# Reading an antibody interface on Csm2

The surface this antibody covers on Csm2, a bacterial CRISPR system Cms protein, is mostly helical. It runs from the N terminus along an early helix and across to a later one, mixing hydrophobic side chains with glutamines and charged residues.

Target sequence: MTGNALSLNKQANELGQYFAQGGERDRLSSSQIRNVLDKLQRMKSFDLTKLQLLRPLLAYAAGRHGGKVKELQKISDQAIQMVQNDQHFVNFKNFFEAIVAYHRYHGGK

Starting antibody Fv: VH: QVQLQQSGAELMKPGASVKISCKATGYDYILLYIAWVKQRPGHGLEWIGEIFIGQGDTNYNEKFKGKATFTADTSSNTAYMQLSSLTSEDSAVYYCARALTPSSVMSYWGQGTTLTVSS VL: DIQMTQTTSSLSASLGDRVTISCRASQDIYNYLNWYQQKPDGTVKLLIYYASNLHSGVPSRFSGSGSGTDYSLTISNLEQEDIATYFCQQGYSDSATFGGGTKLEIK

Computed backbone of the complex, before any changes:
């Protein structure tokens, strides 16, 4: 889970735009991932157990909603598996939050 | 801007193996998914599979299991595809492409690598 | 595997024409349908993703439509540079598949 801030912003913006595409039924809504986002935002540092427990929550959301939530779940699950230390965790948290922020910027809910 | 640079054309004999490379440049990636696509005249485009460079996770089209093997060098953002036990049916142009999400949208494509397998 | 069918393998049209290329999936793919352009020199570019969204830098004369199993790519005001083969691709399943392609020629 490596990369610089410029790469993080560019990729998060690209994904956020993609997730905002489609009509109300097809596009990603932040409410569909709220539980995961809330838990992640409360994590102040790398905690392997808490981080690994986000994976089933993402899978549950993907199972309930499918579509773009499932795509976000696949990406996030692979990114979580790359996190091995505090620096990786900070990068992951910033990346996930940036995707959500750019999703809203591009007209998502 | 994302760019994918593939290795050059290959002329190979039946039974040999070949390794084709695909280097992603433009900026450092947090997540990099590289798909591989085969194009033979008369057969259209066939998705061979994909690799997630960060962890090396692979997903193969069942048709190409045993034929294609994906590896990666994370430090250089380079994906590799090895084709084994070559036959004339492996003669094709092979593309790599950057996938936006797994198995979904191939947003940027390499220039293609021509493989010719002949006796 | 999900089969993608482009019934028309070759199409001829005049400059300025409006052309429509069809693509059919063997099952519902929930708008996970992308369109690619392959120029005669082999260069491949994404045109449309998720059925109807223009990729960055693609001229607005390209548009995508459809849902369920039936999808279309429309090129309005056909230009010389649009000579290419057009492929649809489903991204719904874990194994992507492409249509057979439609070669567009200018009369």
């Amino acid at each position: 889970m490596t990369g610089n801030a410029l790469s993080l912003n560019k990729q998060a913006n690209e994904l956020g735009q993609y997730f905002a595409q489609g009509g109300e039924r097809d596009r990603l809504s932040s409410s569909q991932i709220r539980n995961v986002l809330d838990k992640l935002q409360r994590m102040k540092s790398f905690d392997l157990t808490k981080l690994q427990l986000l994976r089933p929550l993402l899978a549950y959301a993907a199972g309930r909603h499918g579509g773009k939530v499932k795509e976000l779940q696949k990406i996030s699950d692979q990114a979580i598996q790359m996190v091995q230390n505090d620096q990786h965790f900070v990068n992951f948290k910033n990346f996930f939050e940036a995707i959500v922020a750019y999703h809203r910027y591009h007209g998502g809910k | 801007q994302v760019q994918l640079q593939q290795s050059g054309a290959e002329l190979m004999k039946p039974g040999a193996s070949v390794k084709i490379s695909c280097k992603a440049t433009g900026y450092d990636y947090i997540l990099l998914y590289i798909a591989w696509v085969k194009q033979r005249p008369g057969h259209g485009l066939e998705w061979i599979g994909e690799i997630f460079i960060g962890q090396g996770d692979t997903n193969y089209n069942e048709k190409f299991k045993g034929k294609a093997t994906f590896t990666a060098d994370t430090s250089s953002n380079t994906a590799y595809m090895q084709l084994s036990s070559l036959t004339s049916e492996d003669s094709a142009v092979y593309y790599c492409a950057r996938a936006l999400t797994p198995s979904s949208v191939m947003s940027y494509w390499g220039q293609g690598t021509t493989l010719t397998v002949s006796s | 595997d999900i089969q993608m069918t482009q019934t028309t393998s070759s199409l001829s049209a005049s400059l300025g024409d409006r052309v429509t290329i069809s693509c059919r999936a063997s099952q519902d793919i929930y708008n996970y349908l992308n369109w690619y352009q392959q120029k005669p020199d082999g260069t491949v570019k994404l045109l449309i993703y998720y059925a109807s969204n223009l990729h960055s830098g693609v001229p607005s004369r390209f548009s995508g439509s459809g849902s369920g199993t039936d999808y279309s790519l429309t090129i309005s005001n056909l230009e010389q540079e649009d000579i290419a083969t057009y492929f649809c691709q489903q991204g719904y399943s874990d194994s992507a598949t492409f249509g057979g392609g439609t070669k567009l020629e200018i009369k």

Heavy-chain residues carry the prefix H:, light-chain residues L:, and target residues none. Numbering is sequential along each chain and follows no antibody scheme. Every structure and binding change here comes from a prediction model, with nothing measured. Each round makes one or two swaps in the parent sequence, the best design up to that point.

## CDR-H2 and the helix bearing Met82

Round 1 tries H:Phe52Tyr/H:Arg98Tyr. H:Phe52, in CDR-H2, rests against Gln78 and Met82, while H:Arg98, in CDR-H3, forms a salt bridge with Glu14. For binding to the target, the pair is predicted to be very harmful. The model cannot place this variant reliably, so its contacts are unknown. Losing the charge opposite Glu14 is a plausible cost, but either swap could contribute.

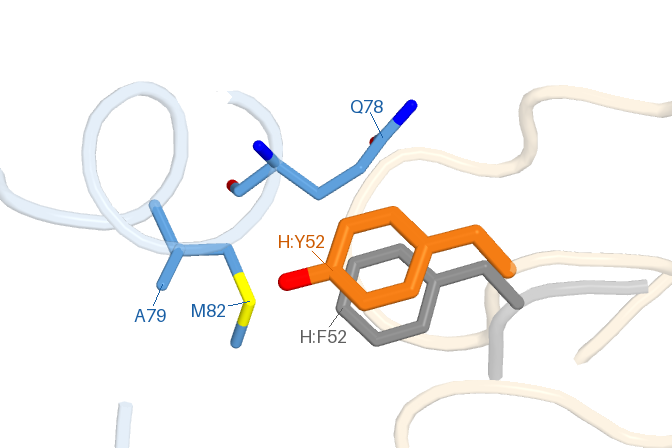
H:Phe52Tyr beside Gln78, Ala79 and Met82, with the old side chain in gray, the new one in orange and target residues in blue. Dashes in these pictures mark polar contacts in a single prediction; the text follows the consensus of the predictions, so the two can differ.

Round 2 makes H:Phe52Tyr alone, adding a hydroxyl to the ring that lies on Gln78 and Met82. The prediction is a looser binder than the parent sequence, again without a dependable pose. The hydroxyl may be crowded or lack a partner here. Since the drop is smaller than in round 1, H:Arg98Tyr probably does damage of its own.

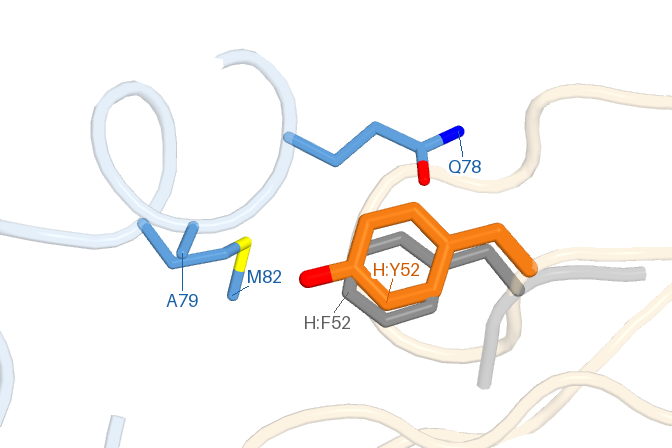
H:Phe52Tyr with target residues Gln78, Ala79 and Met82.

Round 3 tests H:Gln55Leu in the same loop. The glutamine lies against Gln81 and hydrogen-bonds to its backbone. Predicted target engagement improves greatly, and this variant becomes the parent sequence. Leucine gives up the hydrogen bond but contacts Gln78 and Met82 as well as Gln81. Covering the methionine and the nonpolar stems of the glutamines is probably worth more than a polar bond that competes with water.

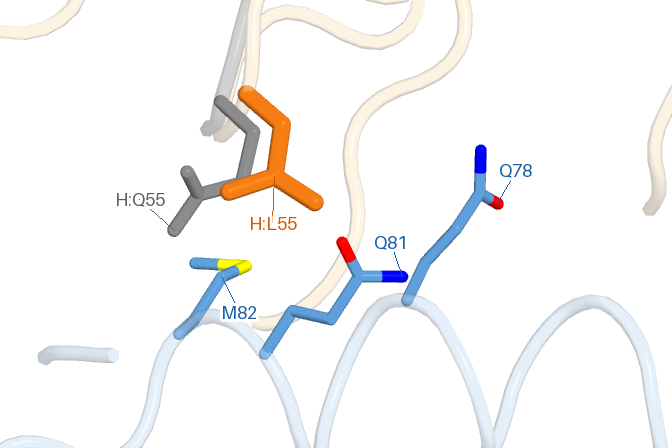
H:Gln55Leu with Gln78, Gln81 and Met82.

Round 4 combines H:Leu31Val/L:Tyr50Asn. H:Leu31, in CDR-H1, nestles against Ile75, Ala79 and Phe95, and its backbone hydrogen-bonds to Gln11. L:Tyr50, in CDR-L2, touches Gln21 and Lys68. The pair sharply weakens predicted binding and is dropped. No trustworthy structure results. Valine may be too short for the hydrophobic patch, though its effect cannot be separated from the asparagine's.

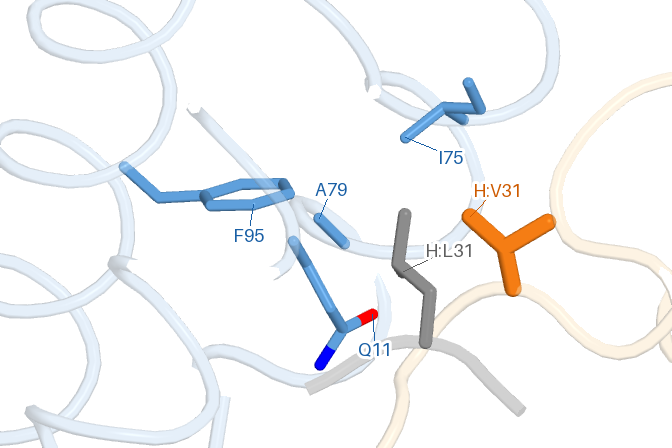
H:Leu31Val with Gln11, Ile75, Ala79 and Phe95.

Round 5 brings H:Leu55Phe/L:Asn53Ser. The leucine covers Gln78, Gln81 and Met82, and the CDR-L2 asparagine leans on Gln21. The model estimates much diminished binding, so the parent sequence stays. Phenylalanine keeps Gln81 and Met82 but loses Gln78, while serine still touches Gln21 and adds a hydrogen bond. A flat ring may fit less well than leucine, but these modest changes hardly explain so large a drop.

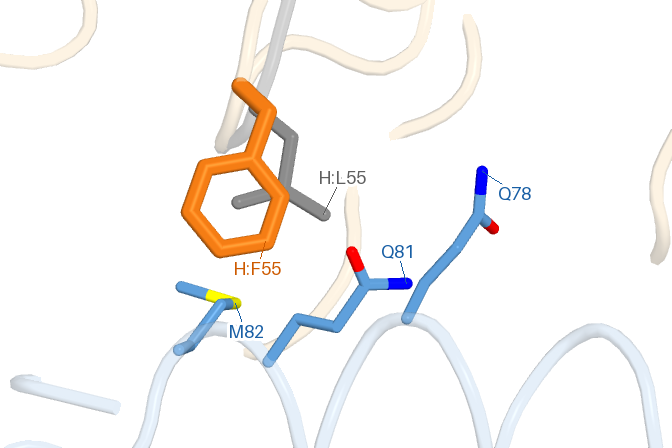
H:Leu55Phe with Gln78, Gln81 and Met82.

## CDR-H3 and CDR-L1 around Tyr18 and Glu71

Round 6 tries H:Leu100Asp/L:Tyr32Gly. H:Leu100, in CDR-H3, sits against Glu14, Leu15 and Tyr18. L:Tyr32, in CDR-L1, touches Glu71 and hydrogen-bonds to it. Modelled engagement wanes steeply, and neither swap is kept. The pose is too uncertain to read. Aspartate would put a negative charge beside Glu14 and nonpolar side chains, a likely mismatch, while glycine removes a side chain and may loosen its loop.

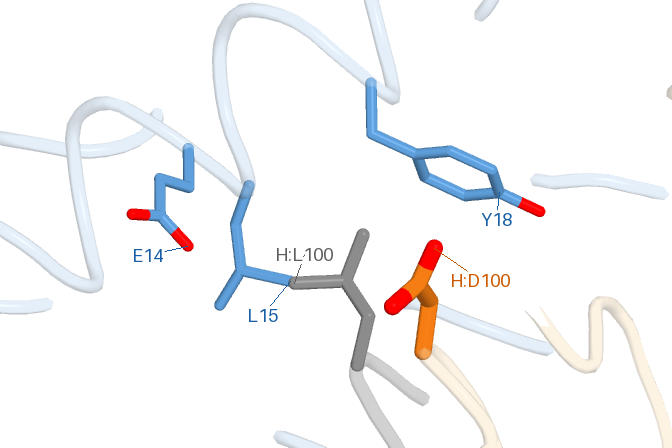
H:Leu100Asp with Glu14, Leu15 and Tyr18.

Round 7 makes H:Leu55Gln/H:Thr101Ile. The first swap restores glutamine where leucine covers Gln78, Gln81 and Met82. The second replaces a threonine that contacts Tyr18 and Ile75 and hydrogen-bonds to Glu71. The pair is predicted to harm binding and is set aside.

Glutamine regains its bond to the Gln81 backbone but misses Gln78. Isoleucine touches Tyr18 and Glu71 with no hydroxyl to offer. Elsewhere, H:Leu31 leaves Ile75, L:Tyr32 loses its Glu71 bond, and the salt bridge from L:Asp94 to Lys74 breaks. Undoing round 3 could account for the decline by itself, so this says little against isoleucine.

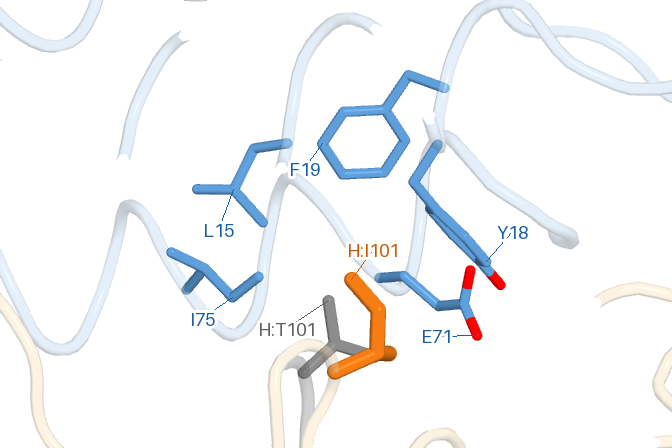
H:Thr101Ile with Leu15, Tyr18, Phe19, Glu71 and Ile75.

Round 8 tests H:Thr101His/L:Tyr32Trp. Both original residues hydrogen-bond to Glu71, and the threonine also meets Tyr18 and Ile75. This binder is computed to be far looser than the parent sequence and is discarded. With no reliable placement to inspect, one can only suspect that enlarging both side chains crowds Glu71 and disrupts its bonds.

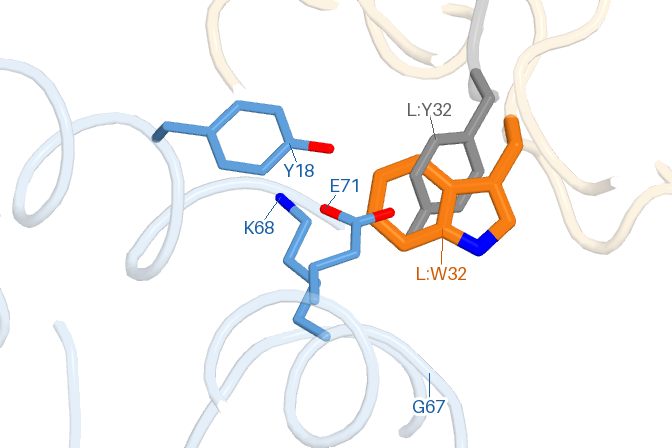
L:Tyr32Trp with Tyr18, Gly67, Lys68 and Glu71.

Round 9 makes L:Tyr30Ser/L:Tyr32Ser in CDR-L1. L:Tyr30 has no consistent target contact, whereas L:Tyr32 touches and bonds to Glu71. Predicted engagement is comparable to that of the parent sequence, which is retained. L:Ser30 just grazes Asp26, and L:Ser32 makes no lasting contact. The tyrosine's bond to Glu71 thus appears dispensable, which shifts suspicion in round 6 toward the aspartate.

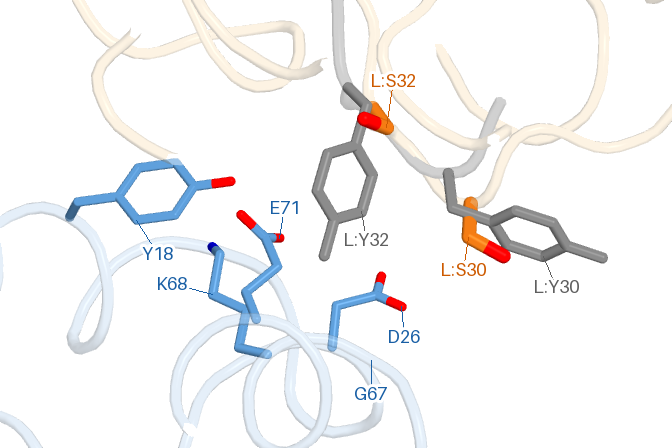
L:Tyr30Ser and L:Tyr32Ser with Tyr18, Asp26, Gly67, Lys68 and Glu71.

## The patches at Phe95 and Tyr18

Round 10 pairs H:Leu31Phe/H:Val105Ile. The leucine contacts Ile75, Ala79 and Phe95 and bonds through its backbone to Gln11, while the CDR-H3 valine only brushes Tyr18. The pair weakens modelled binding and is not carried forward. Phenylalanine trades Ile75 for Met82 and keeps the other contacts. Isoleucine settles on Tyr18 and L:Tyr49 gains a hydrogen bond to Gln21, but H:Ile30 loses its backbone bond to Gln11. The larger ring may nudge CDR-H1 out of position.

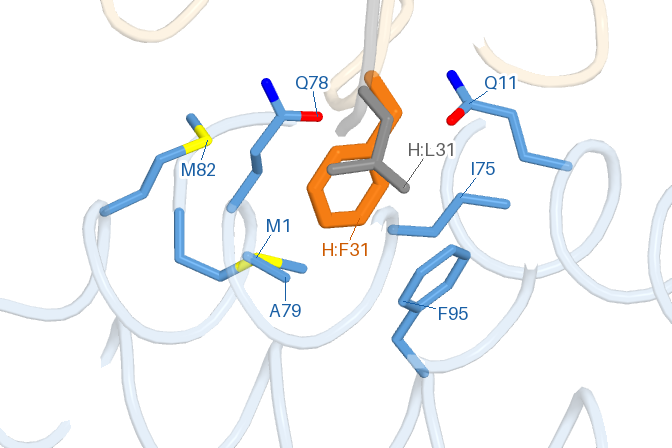
H:Leu31Phe with Met1, Gln11, Ile75, Gln78, Ala79, Met82 and Phe95.

Round 11 tries H:Leu55Ser/L:Tyr32Leu, replacing the leucine on Gln78, Gln81 and Met82 and the tyrosine bonded to Glu71. The model estimates a severe loss of binding, and the parent sequence stands. No credible pose emerges. Serine is probably too small and polar to cover the leucine's patch, though a nonpolar side chain beside Glu71 may add to the cost.

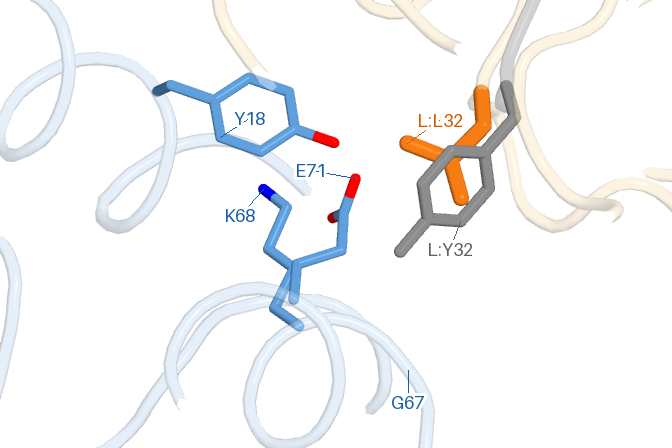
L:Tyr32Leu with Tyr18, Gly67, Lys68 and Glu71.

Round 12 combines H:Leu31Phe/L:Tyr32Ser, changing the leucine on Ile75, Ala79 and Phe95 and the tyrosine on Glu71. Computed engagement wanes, so both swaps are left behind. Phenylalanine keeps the backbone bond to Gln11 and touches Met1, Gln11, Ala79 and Phe95, but again misses Ile75. H:Ile30 loses Phe95, the serine finds no steady partner, and L:Asn31 picks up Asp26. Because this serine was tolerated in round 9, the ring is the likelier cause.

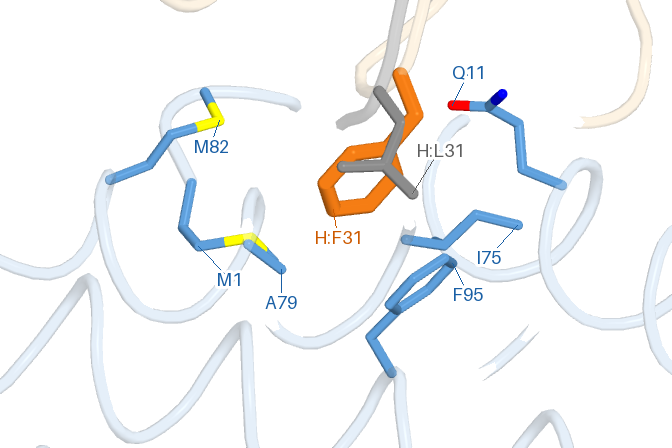
H:Leu31Phe with Met1, Gln11, Ile75, Ala79, Met82 and Phe95.

Round 13 makes H:Val105Trp alone, where valine lightly skims Tyr18. For binding, the swap is predicted to be highly detrimental, and it is rejected. Tryptophan does lie against Tyr18, and L:Tyr50 now reaches that residue too, so the contacts do not explain the loss. The bulky ring may strain CDR-H3 or the pairing of the two chains.

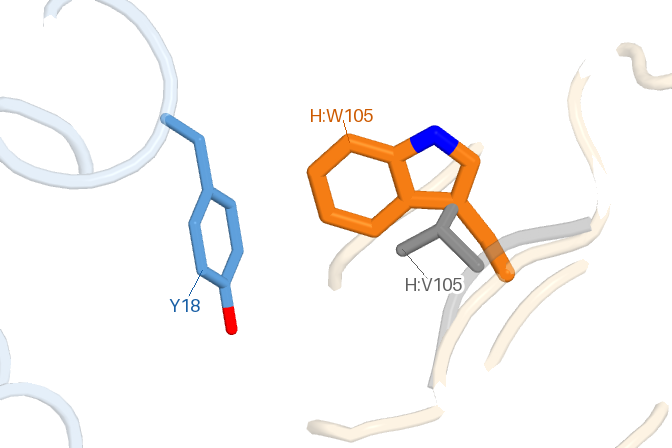
H:Val105Trp with Tyr18.

## The target's N terminus and the light-chain edge

Round 14 tests H:Ile30Glu/L:Tyr50Gly. H:Ile30, in CDR-H1, contacts Met1, Leu8 and Phe95, with a backbone bond to Gln11. L:Tyr50 touches Gln21 and Lys68. The prediction is a tighter binder, which becomes the new parent sequence.

Glutamate retains the isoleucine's contacts and adds hydrogen bonds to the side chain and backbone of Thr2. Its stem can apparently do the packing while its carboxylate holds the N-terminal loop. Glycine makes no steady contact, but neighbouring L:Tyr49 gains a bond to Gln21. Either swap could supply the gain. The lost tyrosine seems affordable, which points toward valine as the problem in round 4.

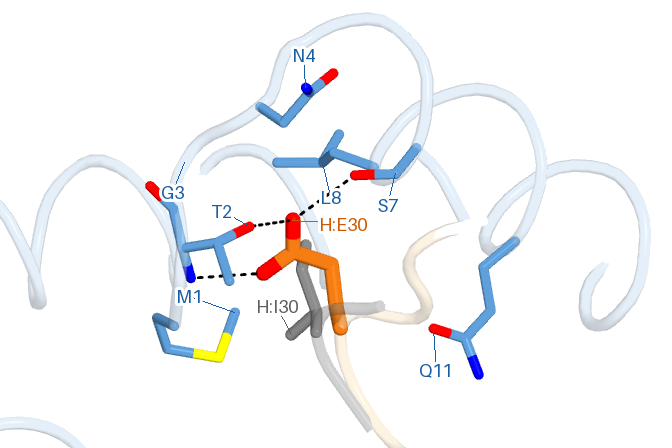
H:Ile30Glu with Met1, Thr2, Gly3, Asn4, Ser7, Leu8 and Gln11.

Round 15 brings H:Leu100Ile/L:Tyr32Arg. The leucine rests on Glu14, Leu15 and Tyr18. In this parent sequence, the tyrosine touches Gly67 and Glu71 and hydrogen-bonds to Glu71 and the Lys68 backbone. Modelled engagement improves, and both swaps are carried forward.

Isoleucine keeps Glu14 and Tyr18 but loses Leu15. Arginine forms salt bridges with Asp26 and Glu71, hydrogen-bonds to Tyr18 and lies along Lys68. L:Tyr30 gains contact with Asp26, while L:Asn31 loses its bond there, H:Thr101 leaves Ile75 and L:Tyr49 leaves Tyr18. A long, positive side chain between acidic residues is an attractive explanation, although neither swap is tested alone.

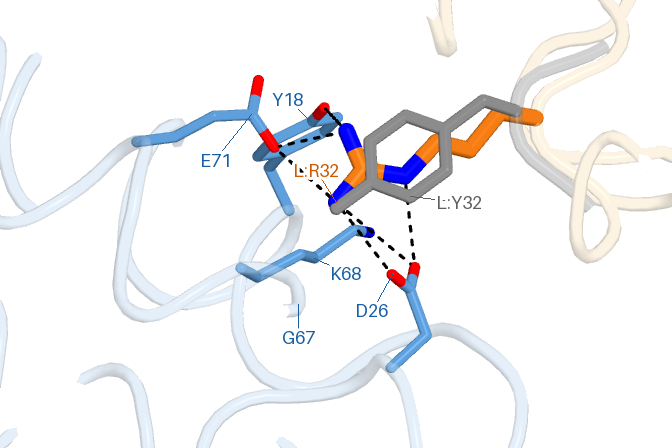
L:Tyr32Arg with Tyr18, Asp26, Gly67, Lys68 and Glu71.

Round 16 tries H:Glu30Phe/H:Thr101Tyr. The glutamate contacts Met1, Leu8 and Phe95 and bonds to Thr2, Gly3 and Gln11. The threonine touches Tyr18 and bonds to Glu71. The pair greatly weakens predicted binding and is dropped. Phenylalanine preserves the nonpolar contacts, and tyrosine meets Glu71 and Ile75, but the hydrogen bonds at both positions vanish. H:Tyr27 also loses its bonds to the Ser7 and Gln11 backbones, and H:Ile100 comes off Tyr18. The rings probably shift the binder away from its polar partners.

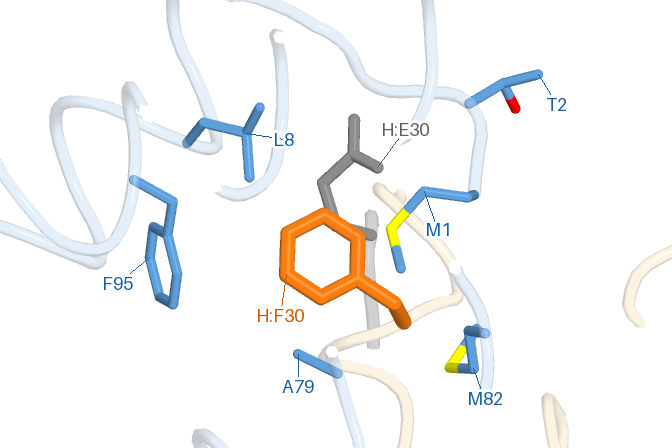
H:Glu30Phe with Met1, Thr2, Leu8, Ala79, Met82 and Phe95, the old binder laid onto the new pose.

Round 17 makes L:Tyr49His, at a framework position where tyrosine both touches Gln21 and hydrogen-bonds to it. The model estimates essentially unchanged binding, so the parent sequence is kept. Histidine preserves the hydrogen bond without the packing, suggesting that the larger ring adds little here.

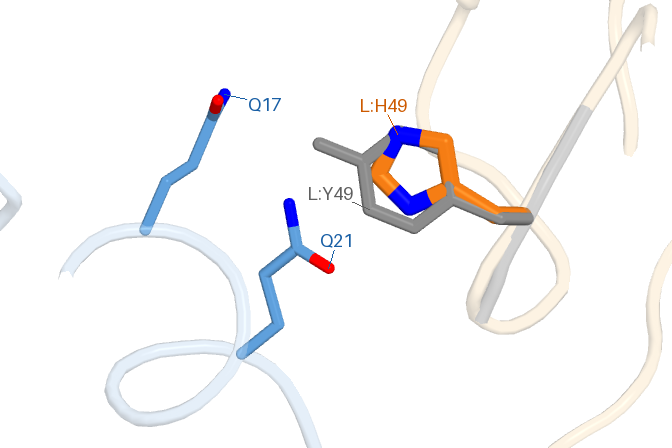
L:Tyr49His with Gln17 and Gln21.

## The interface as a whole

The best design is the round 15 variant, carrying H:Ile30Glu/H:Gln55Leu/H:Leu100Ile/L:Tyr32Arg/L:Tyr50Gly. It is predicted to bind far better than the starting antibody, with a confidently modelled interface.

Final antibody Fv: VH: QVQLQQSGAELMKPGASVKISCKATGYDYELLYIAWVKQRPGHGLEWIGEIFIGLGDTNYNEKFKGKATFTADTSSNTAYMQLSSLTSEDSAVYYCARAITPSSVMSYWGQGTTLTVSS VL: DIQMTQTTSSLSASLGDRVTISCRASQDIYNRLNWYQQKPDGTVKLLIYGASNLHSGVPSRFSGSGSGTDYSLTISNLEQEDIATYFCQQGYSDSATFGGGTKLEIK

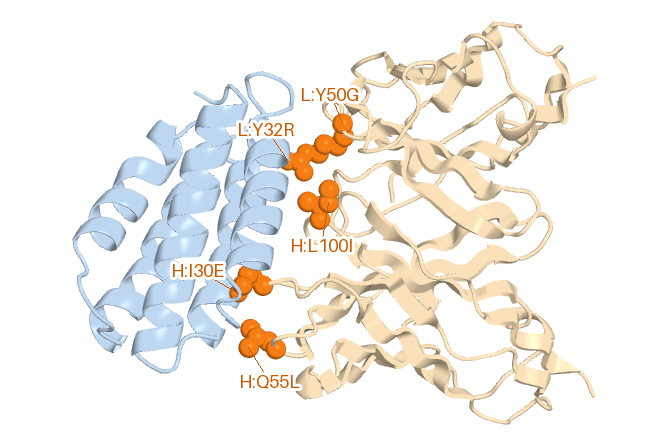
The whole final complex, with the target in pale blue, the binder in pale orange and side chains that differ from the start as orange spheres.

The predictions favor closely fitted nonpolar side chains on the later helix. The clearest case is leucine at H:55, covering Gln78, Gln81 and Met82. Beside it they favor phenylalanine over tyrosine at H:52, and leucine at H:31 against Ile75, Ala79 and Phe95. On the early helix, they favor leucine or isoleucine at H:100 against Tyr18, and arginine at H:98 opposite Glu14.

Around these contacts, the favored design places polar groups where they have partners: glutamate at H:30 for the N-terminal loop, threonine at H:101 for Glu71, and arginine at L:32 between Asp26 and Glu71. The evidence for these comes from paired swaps and is less certain. L:49, L:50 and L:30 appear more forgiving.

The predictions disfavor tryptophan at H:105 and, more tentatively, aromatic rings at H:30, H:31, H:55 and H:101, smaller side chains at H:31 and H:55, and a negative charge at H:100. On this target, they favor matching each site's shape and charge over adding bulk.